Target, a DUF6883 domain-containing protein from Methylobacterium: MLPYISWPAGFDIAPLKVTGYLLNVQGRSPGKAQWWIGQGFSVSNPDELIDALFGHTSAMNFQGISIPQPYWGHALIFEGPIRTPNGPTPFVRTVWQVDYGTPMGMAGIAKMVTAHRI

Starting design, an 80-residue minibinder: MAKFSSDLDALFDRLYPQLETAFFSGFYETKRAVVESAKAKGLSDADIDALLDELFDQFADAYDDAIDELFDLRDALRRQ

The predicted pose of the binder on its target:
Amino acid sequence: MLPYISWPAGFDIAPLKVTGYLLNVQGRSPGKAQWWIGQGFSVSNPDELIDALFGHTSAMNFQGISIPQPYWGHALIFEGPIRTPNGPTPFVRTVWQVDYGTPMGMAGIAKMVTAHRI
Amino acid sequence: MAKFSSDLDALFDRLYPQLETAFFSGFYETKRAVVESAKAKGLSDADIDALLDELFDQFADAYDDAIDELFDLRDALRRQ
């Protein structure tokens, strides 16, 4: 693991990833959606899940980075409890891609790749 | 945490990082190839950025689907 990687300038979640996938029981992964809904999240208030996912990106949950190609980007790995509307804080893993972009080094936004129970 | 529960959990702890590494390695290799080919063809930086955005969207969907399959398998095996 490289010990020197700048913390991203921000985190971003595609809205369709939340409403069309994570909370969509008619989508490609209904079991995953049923699990998130079972935690009290709802497609009618997607900001609640979005806020919980942003809260998951804490230093306490940070597990490390993956850098298969040092000039093209890296992934940030978080594992830990996530706040839910029902009260319990189950463990989830979230993976975020920091794209170095073109020009290289101008990217600073980590985009969510996946969020799932562990 | 039930991290001591079974050889199955230990197997999945080994497989997850391998799957993650393979997907991200493939993504970055493809990204390099796309950039090199696009530059050789004289595409603009804006056109290259658009291709890379599309590549990321496709990669993120494929990775998410693969992770779902892995954890669905784990959950099914745990119920046995």
């Amino acid at each position: 693991m490289l010990p020197y990687i700048s913390w991203p300038a921000g985190f971003d979640i595609a809205p369709l990833k939340v409403t069309g996938y994570l909370l969509n029981v008619q989508g490609r992964s209904p079991g995953k959606a049923q699990w998130w809904i079972g935690q009290g999240f709802s497609v009618s208030n997607p900001d609640e899940l979005i806020d919980a996912l942003f809260g998951h990106t804490s230093a306490m949950n940070f597990q490390g980075i993956s850098i298969p190609q040092p000039y093209w980007g890296h992934a940030l790995i978080f594992e830990g409890p996530i706040r839910t509307p029902n009260g319990p804080t189950p463990f989830v893993r979230t993976v975020w891609q920091v794209d170095y972009g073109t020009p290289m080094g101008m990217a600073g936004i980590a985009k969510m790749v996946t969020a799932h129970r562990i | 945490m039930a991290k001591f529960s079974s050889d199955l959990d230990a197997l999945f702890d080994r497989l997850y990082p391998q799957l993650e590494t393979a997907f991200f390695s493939g993504f970055y290799e493809t990204k390099r190839a796309v950039v090199e080919s696009a530059k050789a063809k004289g595409l603009s930086d804006a056109d290259i950025d658009a291709l890379l955005d599309e590549l990321f969207d496709q990669f993120a969907d494929a990775y998410d689907d693969a992770i779902d399959e892995l954890f669905d398998l784990r959950d099914a095996l745990r119920r046995q």

The binder lays two helices across the target's strands and neighbouring loops. Helix 1 meets the target's Pro68, Trp72, Arg93 and Gln97. Helix 2 runs along target residues Lys111 to Ile118 and approaches a basic patch formed by Lys17, Arg28 and Lys32. All structures and binding effects described here are computed, not measured.

## Variant 1

Asp64Ser + Asp65Thr ranks better and becomes the working design. Both helix 2 positions give up salt bridges with the target's basic patch. Ser64 keeps a hydrogen bond to target Thr114 and adds one to the backbone of Val113, while Thr65 only grazes target Arg28. A small polar group may fit against the strand better than a carboxylate, though neither edit is tested alone.

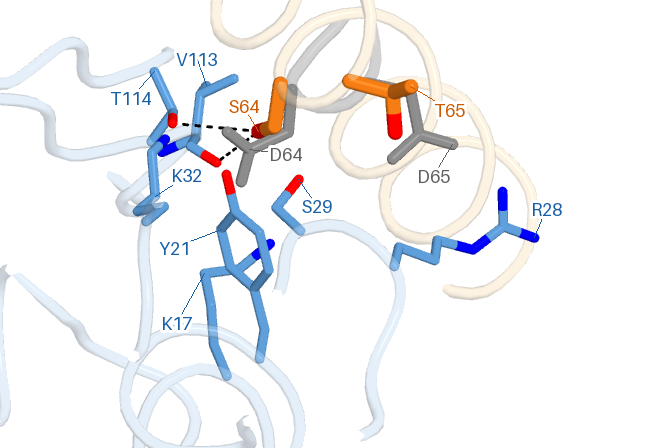
Asp64Ser + Asp65Thr near target Arg28, Val113 and Thr114, with old side chains gray, new ones orange and target residues blue. The close-ups each come from a single predicted structure, whose polar contacts are dashed; only those that persist from model to model count as bonds in the text.

## Variant 2

Phe56Val is predicted to weaken binding greatly and is dropped. The helix 2 ring lies against target Gln97, Lys111 and Val113. Valine is probably too short to cover that surface, and no reliable complex emerges.

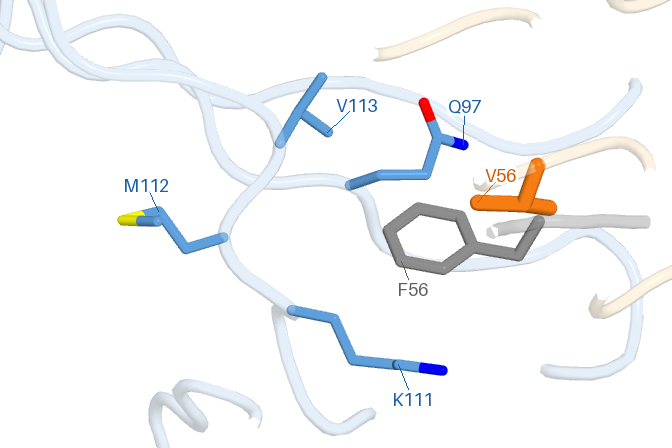
Phe56Val beside target Gln97, Lys111 and Val113.

## Variant 3

Ile67Val leaves the ranking essentially unchanged and is not adopted. Either side chain rests on target His116 from helix 2, so isoleucine's extra carbon appears dispensable.

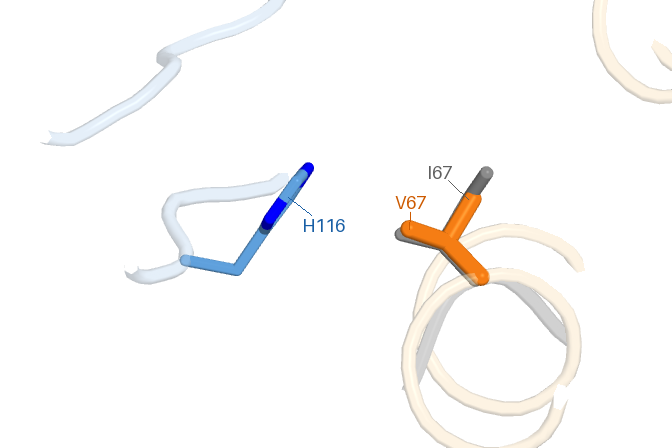
Ile67Val beside target His116.

## Variant 4

Ser64Glu comes out behind in the prediction, so serine stays. Glutamate forms salt bridges with target Lys17 and Arg28 but loses the hydrogen bonds to Val113 and Thr114. As in variant 1, close bonding to the strand seems to matter more here than charge pairing.

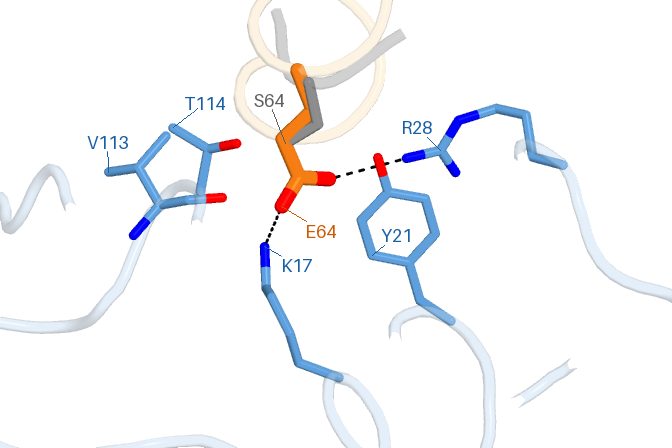
Ser64Glu among target Lys17, Arg28, Val113 and Thr114.

## Variant 5

Lys31Phe + Arg32Phe + Thr65Asp + Asp68Val ranks far worse and is discarded. In the working design, helix 1 residues Lys31 and Arg32 touch target Trp72, and Lys31 pairs with target Asp99. On helix 2, Asp68 bonds to target Tyr21, Ser29 and Lys32. Hydrophobic replacements cannot supply these polar links, but with four edits and no dependable pose, the cause remains open.

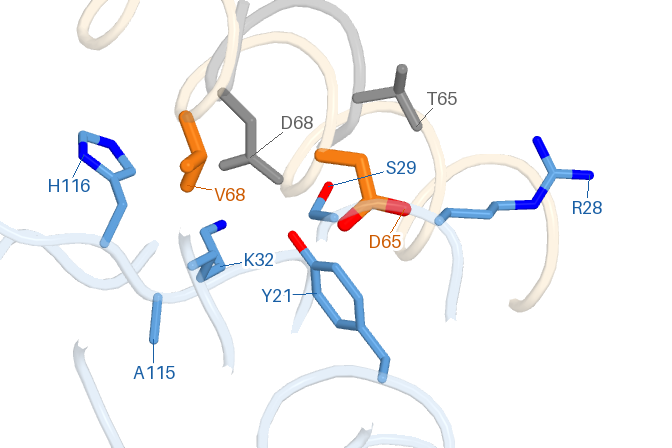
Asp68Val and Thr65Asp, laid onto the earlier design's pose, near target Tyr21, Arg28, Ser29 and Lys32.

## Variant 6

With Ala60Pro, predicted binding weakens sharply, and alanine is retained. Ala60 sits within helix 2, against target Val113. Proline lacks the amide hydrogen a helix needs and probably distorts this stretch, which would explain why the binder cannot be placed with confidence.

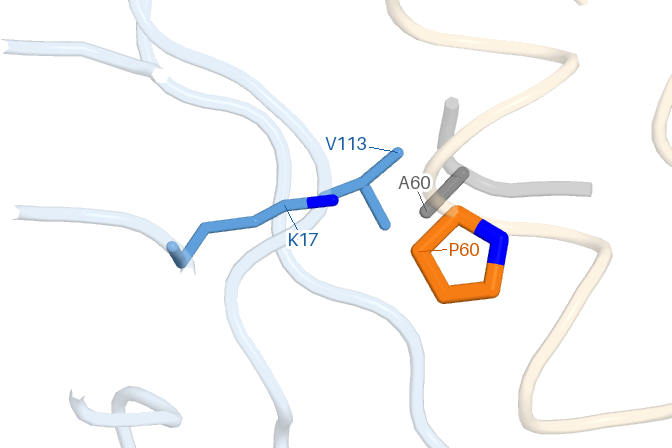
Ala60Pro near target Lys17 and Val113.

## Variant 7

Phe71Val ranks far better and is carried forward. Late in helix 2, phenylalanine contacts target His116 and Ile118, whereas valine contacts His116 and Arg117. Helix 1 also gains contacts, including Tyr16 with target His116, although a few others disappear, among them Ser64's bond to the target backbone. The smaller side chain may let the whole binder settle more comfortably.

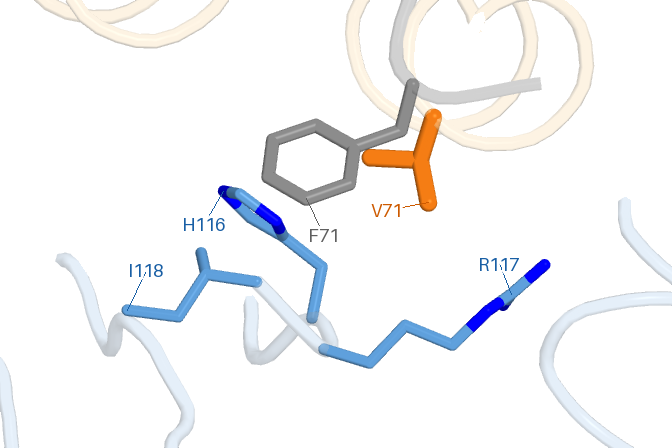
Phe71Val beside target His116, Arg117 and Ile118.

## Variant 8

Glu29Ile is predicted to weaken binding and is set aside. Both residues touch target Pro70 from helix 1, but the binder's Tyr28 and Lys31 lose hydrogen bonds to the target backbone at His74 and Trp72. The branched side chain may disturb how the helix meets this loop.

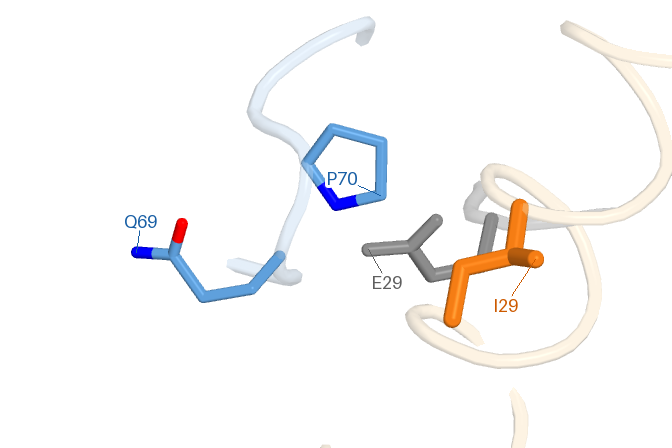
Glu29Ile beside target Gln69 and Pro70.

## Variant 9

Phe24Tyr falls far behind in the prediction, so phenylalanine stays. From helix 1, Phe24 nestles among target Pro68, Ala75, Val95, Gln97 and Val113. Tyrosine keeps only Ala75, suggesting that this largely nonpolar hollow has neither room nor a partner for a hydroxyl.

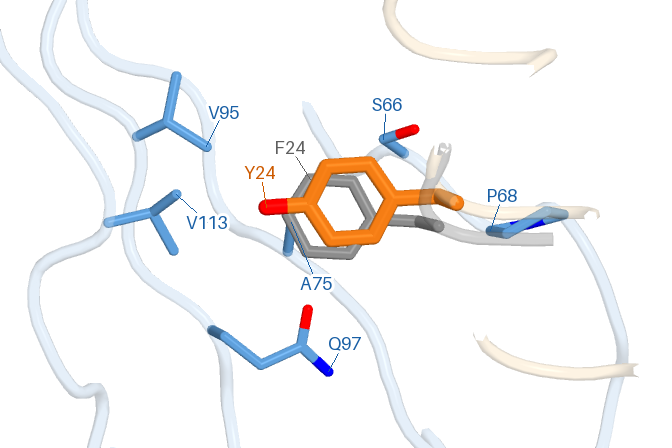
Phe24Tyr among target Pro68, Ala75, Val95, Gln97 and Val113.

## Variant 10

Ile67Met + Asp68Met ranks far worse and is not kept. No credible pose is found. Position 67 trades a branched contact with target His116 for a flexible chain, and position 68 can no longer form aspartate's bonds to target Tyr21, Ser29 and Lys32. Variant 5 also removes Asp68, which makes that loss a plausible but unproven cause.

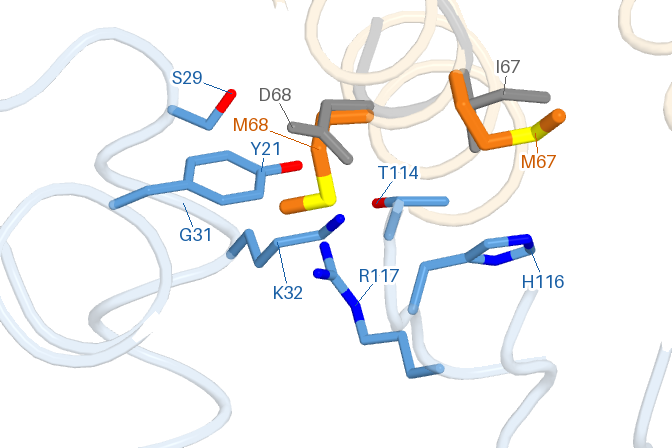
Ile67Met + Asp68Met, laid onto the earlier design's pose, near target Tyr21, Ser29, Lys32 and His116.

## Variant 11

For Glu29Asp + Ile67Glu, predicted binding is much weaker, and the working design stands. Glu67 gains a salt bridge with target Lys32 and hydrogen bonds to Thr114 and His116. However, the shorter Asp29 leaves target Pro70, and other helix 1 contacts with target Pro70, Arg93 and Gln97 vanish. The new polar bonds may come at the expense of overall fit.

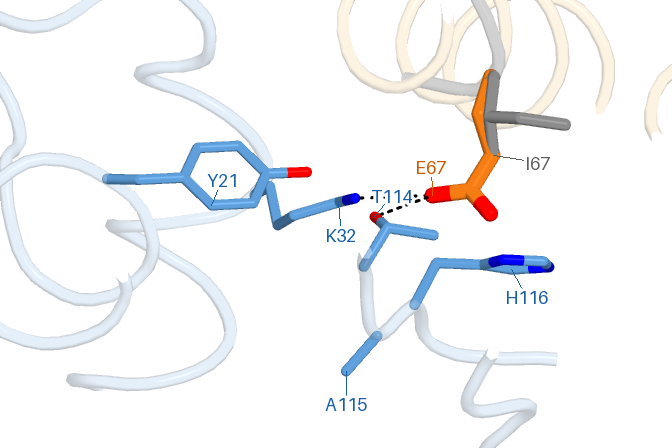
Ile67Glu near target Lys32, Thr114 and His116.

## Variant 12

Glu20Ala + Val35Ile + Asp49Gly + Asp75His ranks worse and is dropped. Ala20 loses a salt bridge with target Arg93, and His75 loses one with target Arg117. Gly49 gives up contacts with target Thr102 and Met104, while position 35 still touches target Trp72. The lost charge pairs are likely contributors, but their effects cannot be separated.

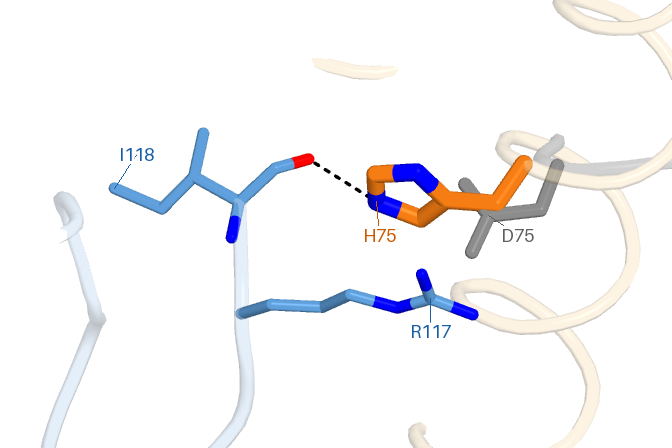
Asp75His beside target Arg117 and Ile118.

## Variant 13

Tyr16Trp is predicted to strengthen binding and joins the working design. This helix 1 position lies against target Arg93 and His116 both before and after. The unchanged partners do not explain the gain, though the broader indole may cover them more fully.

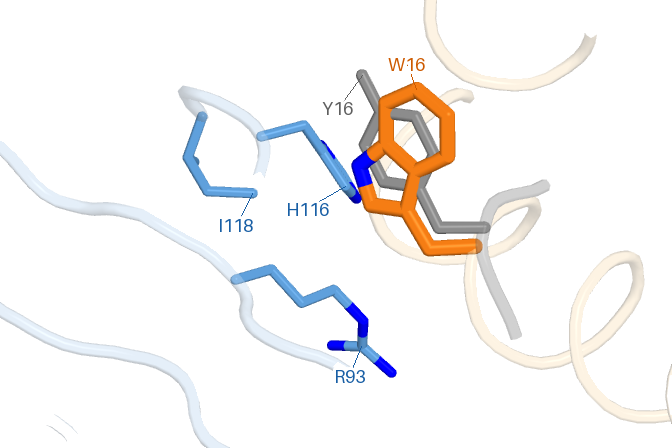
Tyr16Trp beside target Arg93, His116 and Ile118.

## Variant 14

Glu20Ile comes out far behind in the prediction and is discarded. On helix 1, it exchanges the salt bridge with target Arg93 for contact with target Ile77, and the binder's Trp16 loses target His116. Nonpolar contact seems a poor substitute for the charge pair.

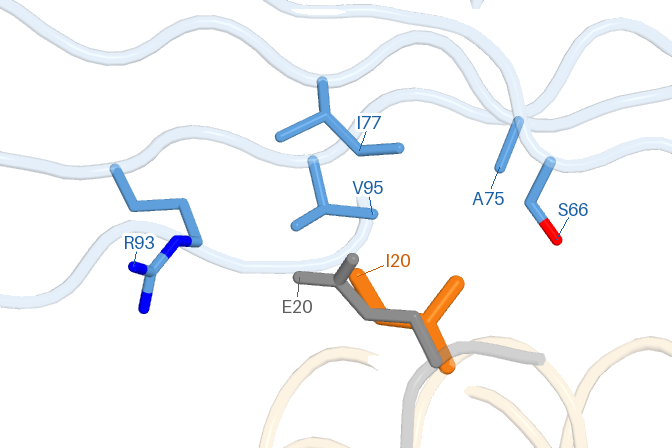
Glu20Ile near target Ile77 and Arg93.

## Variant 15

Ala2Thr + Tyr28Ala + Ile67Val + Asp72Glu ranks better, and all four edits are carried forward. Position 2 stays clear of the target, Val67 keeps target His116, and Glu72 preserves the salt bridge with target Arg117. Tyr28 has extensive contacts with the target's Pro68 to His74 stretch and Gln97, yet Ala28 touches only Pro68 and Gln69. Meanwhile, Ser64 regains its bond to the backbone of target Val113. The binder may sit better overall, but no single edit can be credited.

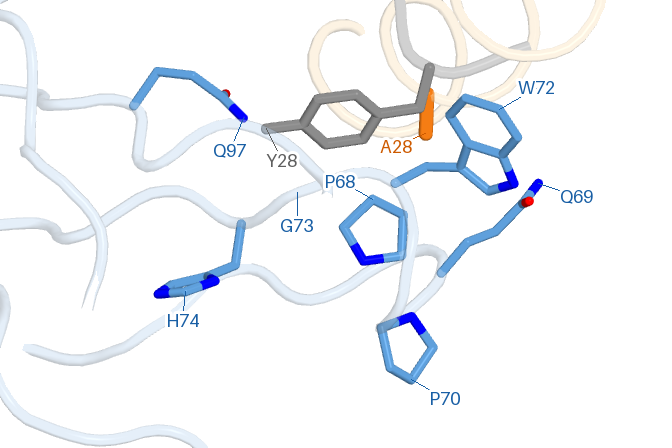
Tyr28Ala near target Pro68, Gln69, Trp72 and Gln97.

## Variant 16

Glu20Leu is predicted to weaken binding, so glutamate remains. Leucine reaches target Ser66, Ile77 and Val95 but cannot pair with Arg93. The binder's Phe24 also loses target Val95 and Val113, so the new contacts may disturb the ring's seating.

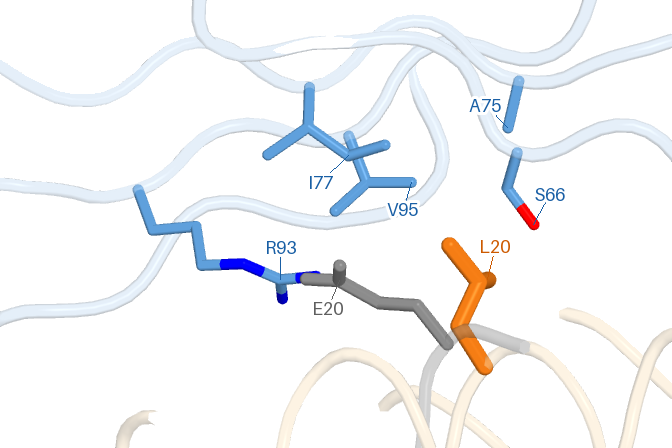
Glu20Leu among target Ser66, Ile77, Arg93 and Val95.

## Variant 17

Ala60Ser ranks about level with the working design and is not adopted. Contact with target Val113 gives way to a hydrogen bond with target Lys17, apparently an even trade between two small side chains.

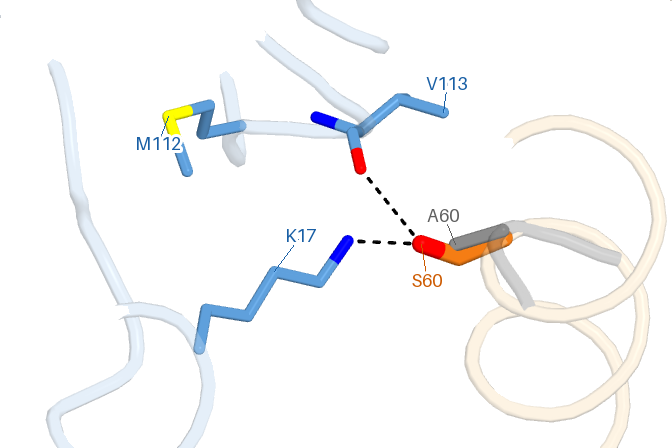
Ala60Ser near target Lys17 and Val113.

## Variant 18

Glu20Leu + Ala60Ser ranks worse and is set aside. Ser60 again bonds to target Lys17, while Leu20 again forfeits the salt bridge with target Arg93, and Phe24 slips off target Val95 and Val113. Since serine alone is neutral and leucine alone ranks worse, leucine probably accounts for the decline.

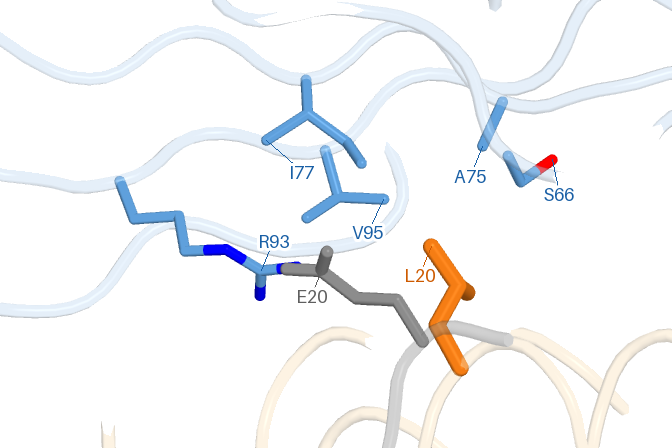
Glu20Leu near target Ser66, Ile77, Arg93 and Val95.

## Variant 19

Ser37Asp + Arg78Leu makes no clear difference to the prediction and is not kept. Neither position 37 on helix 1 nor position 78 on helix 2 holds a steady contact with the target, before or after.

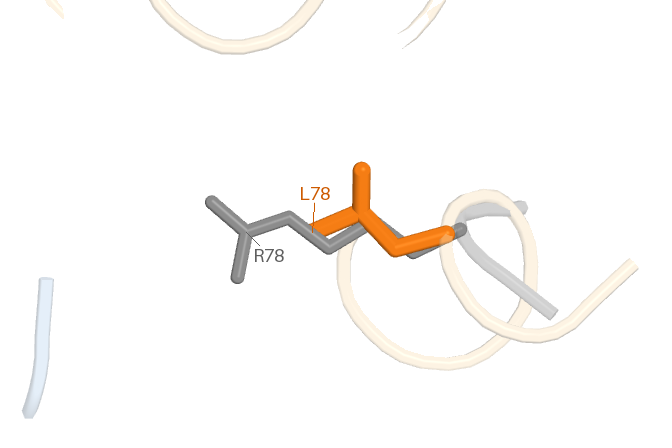
Arg78Leu, with no target residue close enough to be drawn.

## The final design

The best design is variant 15, which ranks far better than the start and has a confidently predicted interface. It carries Ala2Thr + Tyr16Trp + Tyr28Ala + Asp64Ser + Asp65Thr + Ile67Val + Phe71Val + Asp72Glu.

Final sequence: MTKFSSDLDALFDRLWPQLETAFFSGFAETKRAVVESAKAKGLSDADIDALLDELFDQFADAYSTAVDELVELRDALRRQ

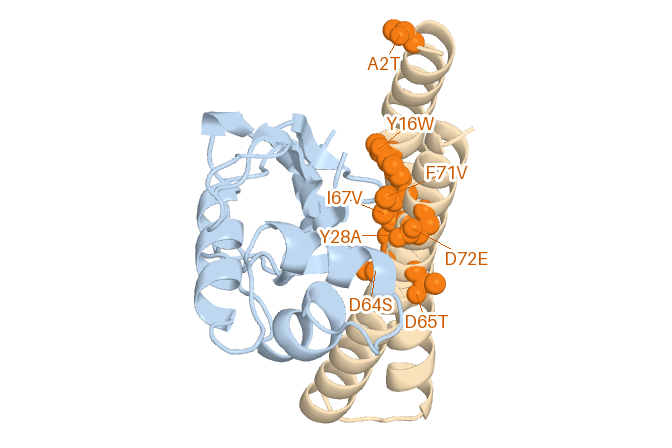
The final complex, with the target pale blue, the binder pale orange and side chains that differ from the start as orange spheres.

The predictions favor an aromatic core on the binder: Phe24 in the hollow by target Ala75 and Val95, Phe56 across target Lys111 and Val113, and Trp16 against target Arg93 and His116. Along the target's Val113 to Arg117 strand, they favor compact residues: alanine or serine at binder position 60, serine at 64, valine or isoleucine at 67, and valine at 71.

Charge helps in particular places. Glu20 opposite target Arg93 has the clearest support. Binder Lys31, Asp68 and Asp75, facing target Asp99, Lys32 and Arg117 respectively, also seem worth keeping, although they are altered only in combination.

The changes to avoid, according to the predictions, are a hydroxyl on the ring at binder position 24, a small residue such as valine at 56, proline at 60, glutamate at 64, a bulky ring at 71, and hydrophobic replacements at 20 or isoleucine at 29. Added contacts or salt bridges do not by themselves improve the ranking, and the fit of both helices appears to matter more.